Editing a minibinder against a WYL domain protein

The target is a WYL domain-containing protein from Acidithiobacillus ferriphilus.

Target sequence: RTNLRFAVQGSPITLRVQAKLQIAHLLEERPIGAHQAIEARGRTWVTFRADVEDSEALRWWILSFGTGLKVLGPADLVKSLRETTAAMAKYYARRARETQPNMPAPKADIS

Starting binder: SNYEGLTAEELLLALLREAAKTPEGGQEFYYYLFKALAEQGKVKVSDEELRKKAKENYEFNKPFIESGIKDLEAEVAEENS

Structure prediction before any mutation:
């Protein structure tokens, strides 16, 4: 059902993530990718590294954990995920306008 | 909207706080997240499929939302200190 076939190809990267303990247990049983290793253990997080393909499927998988999985690197992947967050904020702002038409008399733009 | 000028982490925190207010808000969070990702990847996904995927992911992540907000609050506080 995860229909991400358009992004099956990807550049190899070394992914570094912090996972909450419950997620970390899942990742130990089903590794993220090749050469997975634990880099650090905190009280509430475990840091993993693994070799994966940088693909759209990877991004869907990462974001499906919400805040349970934080990407530490590579930097361009971190930036890409932040851009996705910014894009979703536009939908929230658009929804707010559609559901609150009585916001203070909007001269919203001076076209 | 009060979202302009925020860092990515501050923005995510604001959106998660809105999402945590109701189950509908939580599902909406994942809906917009996946919609943004699908559009950025130029994936054709029906709205019905996005909402189904959003509901499934909300149910999986529901136990972690509150702790996720707390963790993100700590990160934002450190960046601003």
């Amino acid at each position: 059902r995860t229909n991400l076939r358009f992004a099956v190809q990807g550049s190899p990267i070394t992914l570094r993530v912090q996972a909450k303990l419950q997620i970390a247990h899942l990742l130990e049983e089903r590794p993220i990718g090749a050469h997975q290793a634990i880099e650090a253990r905190g009280r509430t997080w475990v840091t993993f590294r693994a070799d994966v393909e940088d693909s759209e499927a990877l991004r869907w998988w990462i974001l499906s954990f919400g805040t349970g999985l934080k990407v530490l690197g590579p930097a361009d992947l971190v930036k890409s995920l932040r851009e996705t967050t910014a894009a979703m904020a536009k939908y929230y702002a658009r929804r707010a306008r559609e559901t609150q038409p009585n916001m203070p008399a909007p001269k919203a733009d001076i076209s | 909207s009060n979202y302009e000028g925020l860092t990515a982490e501050e923005l995510l925190l604001a959106l998660l706080r809105e999402a945590a207010k109701t189950p509908e808000g939580g599902q909406e969070f994942y809906y917009y997240l996946f919609k943004a990702l699908a559009e950025q990847g130029k994936v054709k996904v029906s709205d019905e499929e996005l909402r189904k995927k959003a509901k499934e992911n909300y149910e999986f992540n529901k136990p972690f939302i509150e702790s996720g907000i707390k963790d993100l609050e700590a990160e934002v506080a450190e960046e601003n200190s």

All structures and binding outcomes here are computed predictions, and none comes from an assay.

The first step is Y32W, in the binder's second helix, where the tyrosine lies against the target's M88, Y91, Y92 and R95. The change is predicted to hurt binding relative to the starting design, which remains the baseline. No reliable pose emerges, but the larger indole may fit poorly among those side chains.

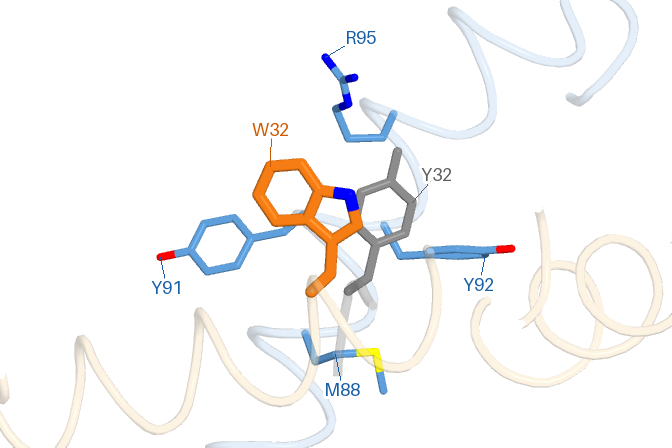
Y32W beside the target's M88, Y91, Y92 and R95, with the old side chain gray, the new one orange and target residues blue. The close-ups each come from a single predicted structure, whose polar contacts are dashed; the description keeps to bonds found in a majority of the models.

Next is F64L, in the third helix, where the ring rests on the target's Q22 and I23. This variant is a drop, as it is expected to bind worse. Its placement is uncertain. Leucine is still hydrophobic, so the ring's breadth may be what counts.

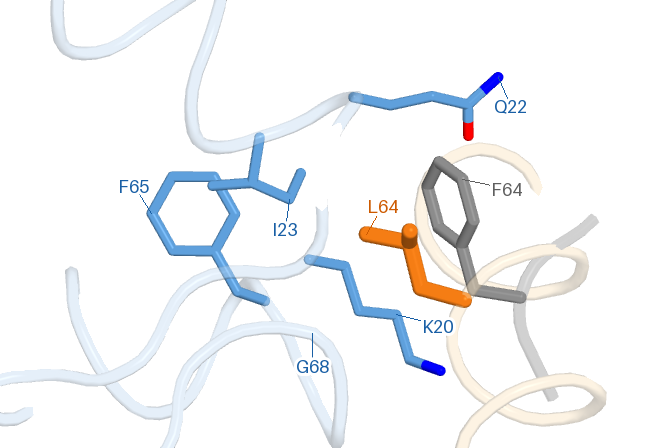
F64L laid onto the baseline pose, near the target's K20, Q22, I23 and F65.

Binder N61, in the same helix, hydrogen bonds to the backbone of target S64 and touches F65. The edit is N61H, and the computed outcome is a decline, with no dependable binding geometry. Histidine can hydrogen bond too, but its ring probably cannot put a donor where the amide does.

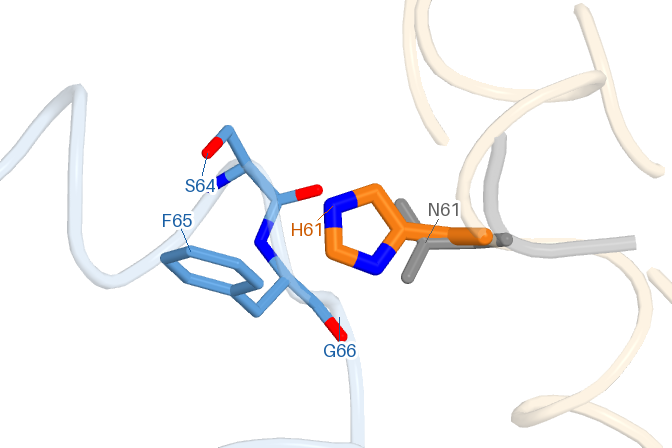
N61H laid onto the baseline pose, near the target's S64, F65 and G66.

D71T edits a third-helix aspartate that forms a salt bridge with target K20 and sits against W45. Given this edit, predicted binding drops. The complex is poorly defined, though a neutral threonine could not keep the charge pairing, which is a plausible cause.

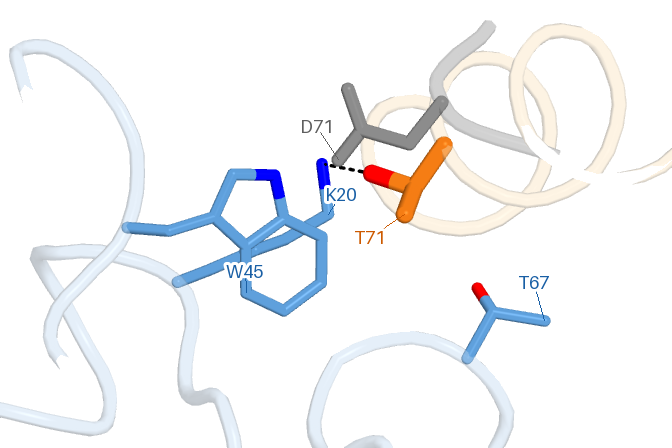
D71T with the target's K20, W45 and T67.

In the second helix, Q40Y replaces a glutamine that hydrogen bonds to the target's E83 backbone and to T84, which it also leans on. The edit renders the binder less potent in the prediction and leaves its pose unresolved. A rigid phenol is likely a poor substitute for an amide that can both donate and accept hydrogen bonds.

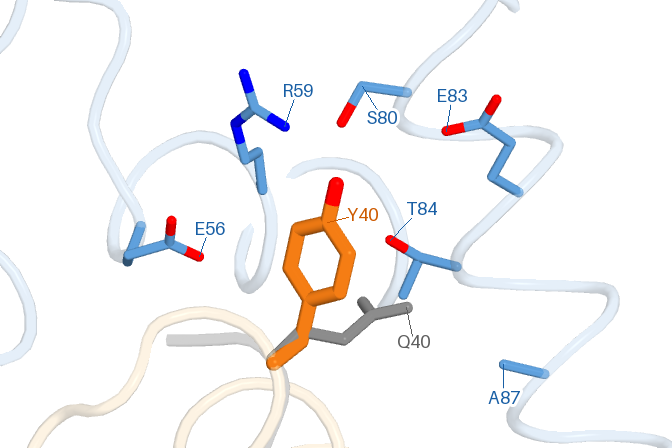
Q40Y near the target's R59, E83, T84 and A87.

Y32K returns to the tyrosine lying on target M88, Y91, Y92 and R95. The modelled interaction loses strength against the baseline, with no trustworthy pose. Lysine gives up the ring and brings positive charge near R95. Since tryptophan also falls short, I suspect the site favors an aromatic of tyrosine's size.

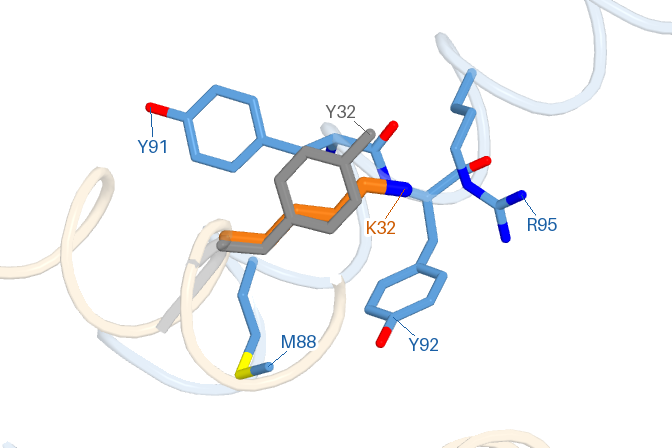
Y32K laid onto the baseline pose, beside the target's M88, Y91, Y92 and R95.

F29I alters a second-helix residue that contacts target M88 and hydrogen bonds through the backbone to Y92. The change is predicted to weaken binding, and the variant cannot be placed with confidence. A short, beta-branched side chain may cover the methionine less well than a flat ring.

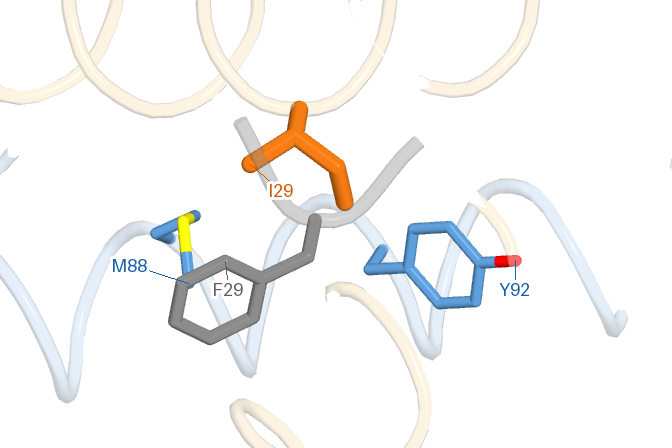
F29I with the target's M88 and Y92.

In the first helix, L11S replaces a leucine touching target A89. The predicted verdict is no gain, no loss, so the baseline stands. Serine makes no lasting target contact and the binder shifts, losing its E9 salt bridge to target R82 and its Y32 contact with M88. The leucine looks dispensable, although the contacts don't explain why those losses cost so little.

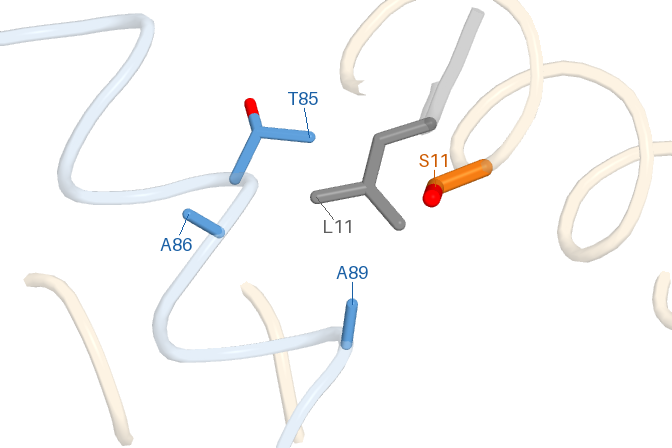
L11S with the target's T85, A86 and A89.

The next edit, E24K, reverses the charge of a second-helix residue with no consistent target contact. The computed outcome is an improvement, and it becomes the baseline. The lysine also stays clear of the target, while the pose shifts and binder L12 leaves target T85. The contacts don't account for the gain, which might come from long-range electrostatics or an effect within the binder.

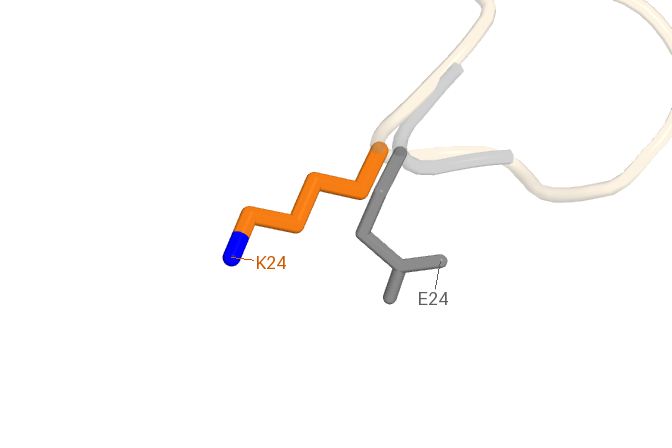
E24K, with no target residue close enough to be drawn.

On the E24K baseline, second-helix L37 nestles against the target's R59, W60, L63 and T84. Given L37F, predicted binding falls. Phenylalanine keeps those neighbors and adds target E56, but the binder moves. The ring may be too bulky for this spot, and touching more residues need not mean fitting better.

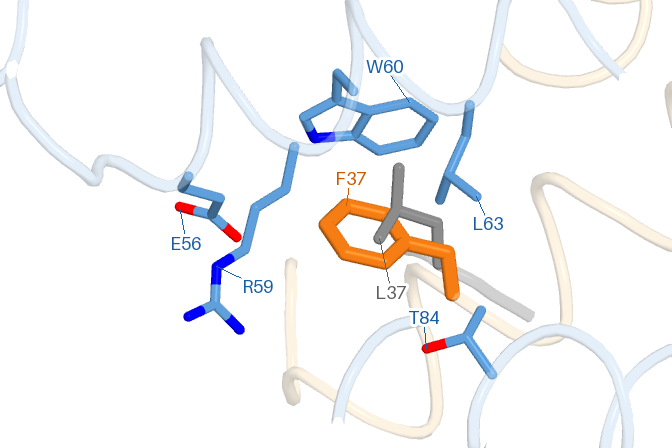
L37F among the target's E56, R59, W60, L63 and T84.

E9Y replaces the first-helix glutamate paired with target R82. It is expected to make the binder less potent, and no clear pose results. Losing the charge is an obvious suspect, but L11S loses the same bridge without a penalty, so the tyrosine itself may be part of the problem.

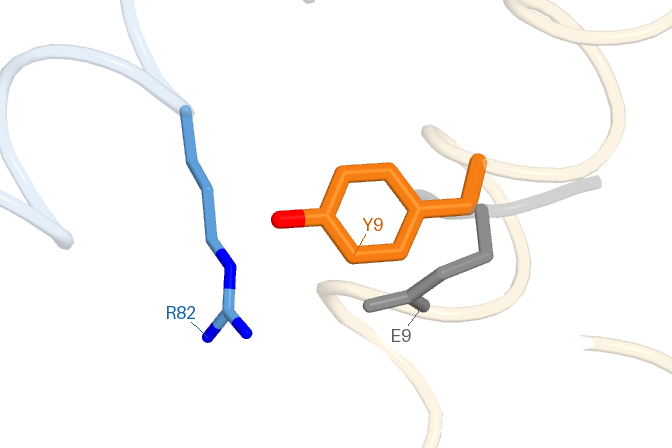
E9Y laid onto the baseline pose, beside the target's R82.

Y3M sits in the binder's N-terminal loop, where the tyrosine touches target A93. The modelled interaction loses a great deal of strength against the baseline, and the placement becomes unreliable. That small contact hardly explains so large an effect. The ring may also help hold the loop against the binder's helices.

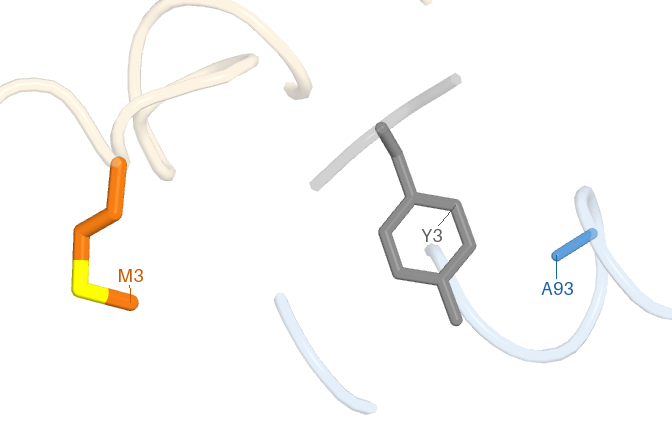
Y3M laid onto the baseline pose, beside the target's A93.

A38L enlarges a second-helix alanine that only grazes target W60. The change hurts predicted binding. With no settled pose to inspect, my guess is that leucine crowds the tryptophan or the binder's own neighboring side chains.

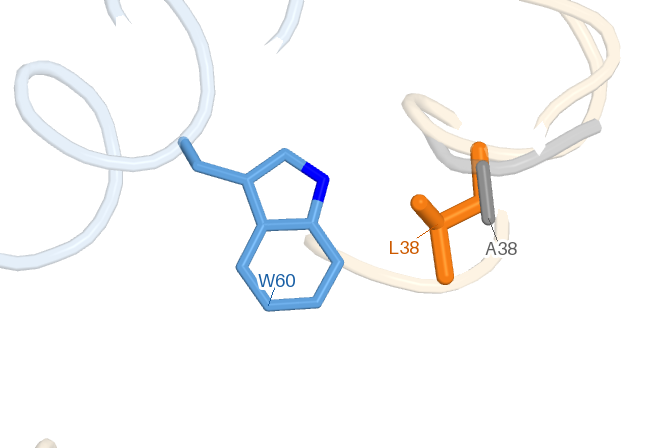
A38L with the target's W60.

G68A adds a methyl group in the third helix, where the glycine just brushes the target's K20 and T67. This one is a drop, predicted to bind far worse, with no credible pose. Alanine normally suits a helix better than glycine, so the likelier explanation is that the helix passes too close to the target to allow a side chain.

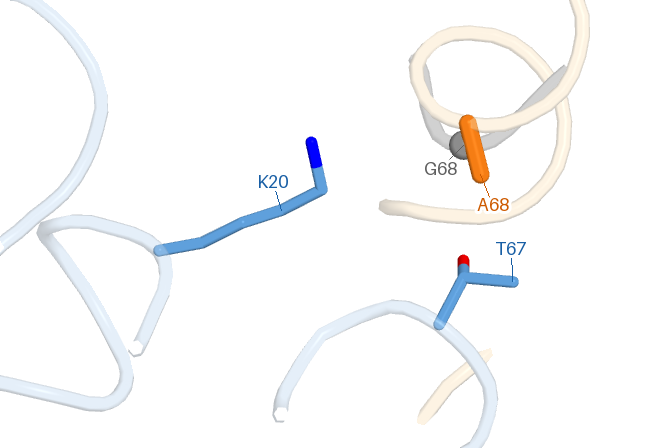
G68A laid onto the baseline pose, near the target's K20 and T67.

Second-helix Y30 rests on target G66, and Y30F removes its hydroxyl. The computed outcome is an improvement, so the baseline now carries E24K and Y30F. The ring now lies against target S64. The hydroxyl has no evident hydrogen-bond partner on the target, so removing it may spare the cost of burying a polar group.

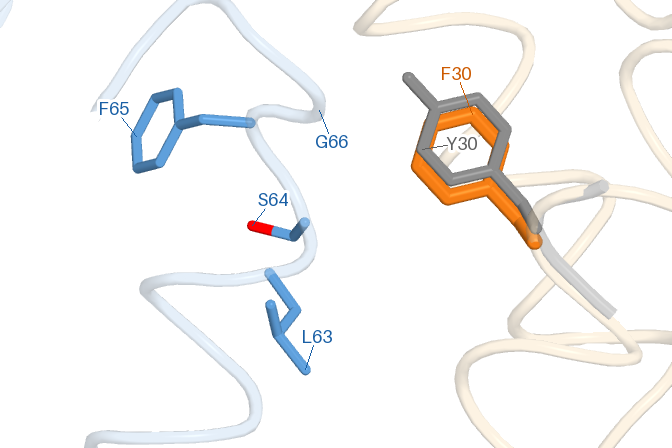
Y30F with the target's L63, S64, F65 and G66.

In the third helix, E75 forms a salt bridge with target K70. Given E75R, predicted binding drops sharply and the pose is left in doubt. Swapping an attractive charge pair for a repulsive one is the likely reason.

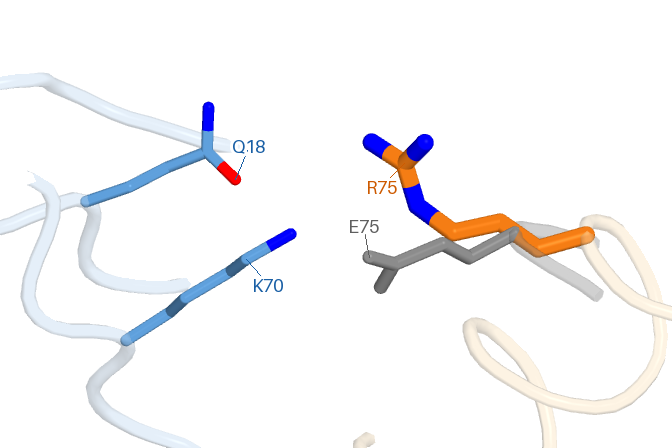
E75R laid onto the baseline pose, near the target's Q18 and K70.

G25I puts a branched side chain on a second-helix glycine that makes only glancing contact with target Y92. In the prediction it renders the binder far less potent, and no convincing complex forms. As with G68, the slight contact may conceal a tight space.

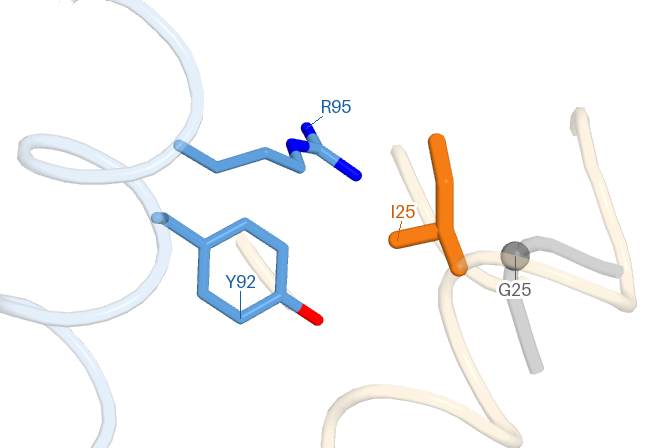
G25I laid onto the baseline pose, near the target's Y92 and R95.

N57D turns a third-helix amide resting on target S64 into a carboxylate of nearly the same shape. The modelled interaction gains a great deal of strength over the baseline, and the edit is carried forward. Aspartate keeps the packing and hydrogen bonds to S64, and binder K53 gains a hydrogen bond to that serine too. The carboxylate is a strong acceptor and may also position the lysine, one helical turn away.

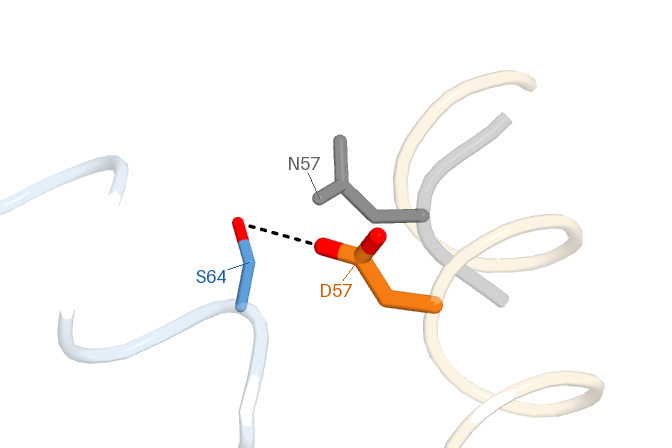
N57D with the target's S64.

L15I moves the branch point of a first-helix leucine lying on the target's M88 and Y92. The change is predicted to hurt binding and is not kept. Isoleucine retains both contacts and adds A89, and the backbone hydrogen bond between binder F29 and target Y92 appears. However, binder Y3, L11 and E28 lose their packing on target Y92, A86 and R95, respectively. The new shape seems to unsettle the surrounding interface.

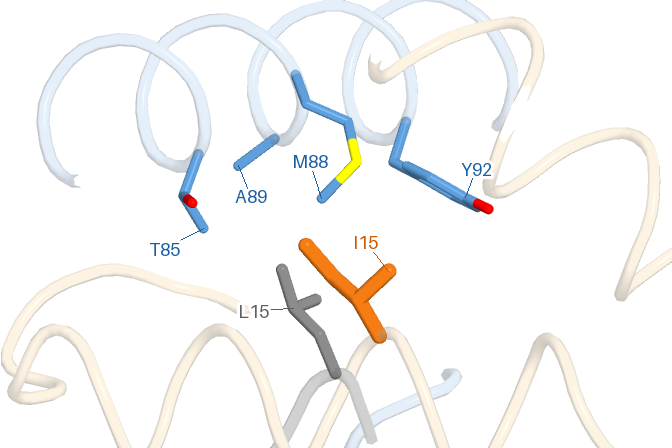
L15I with the target's T85, M88, A89 and Y92.

The best design combines E24K, Y30F and N57D. It is predicted to bind far better than the start, with a confidently modelled interface.

Final binder: SNYEGLTAEELLLALLREAAKTPKGGQEFFYYLFKALAEQGKVKVSDEELRKKAKEDYEFNKPFIESGIKDLEAEVAEENS

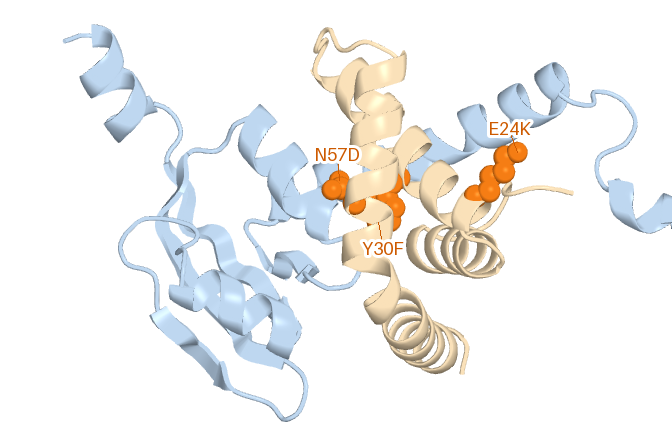
The final complex, with the target pale blue, the binder pale orange and side chains that differ from the start as orange spheres.

So what does this target want? The predictions favor well-fitted hydrophobic side chains on its helical surface around M88, Y91 and Y92, supplied by binder L15, F29 and Y32, with Y3 alongside. Around the target's W60 and L63, they favor leucine at binder position 37 and a small alanine at 38. Binder L33 and F34 also cover that patch, but are untested. Phenylalanine is preferred to tyrosine at position 30, and to leucine at 64, near target Q22.

The favored polar contacts center on target S64, which hydrogen bonds to binder D57, K53 and N61, with the aspartate bringing a large predicted gain. Binder Q40 provides an amide for the target's E83 backbone and T84. Acidic side chains at binder positions 71 and 75 suit target K20 and K70, while the case for E9 pairing with R82 is less clear. Away from the interface, lysine is favored over glutamate at binder position 24.

The predictions argue against adding side chains at binder G25 and G68, adding bulk at 32, 37 or 38, replacing the rings at 3, 29, 32 or 64 with the non-aromatic residues tried, and putting a positive charge opposite target K70. Most of those variants have no reliable pose, so the preferences are firmer than the reasons offered for them.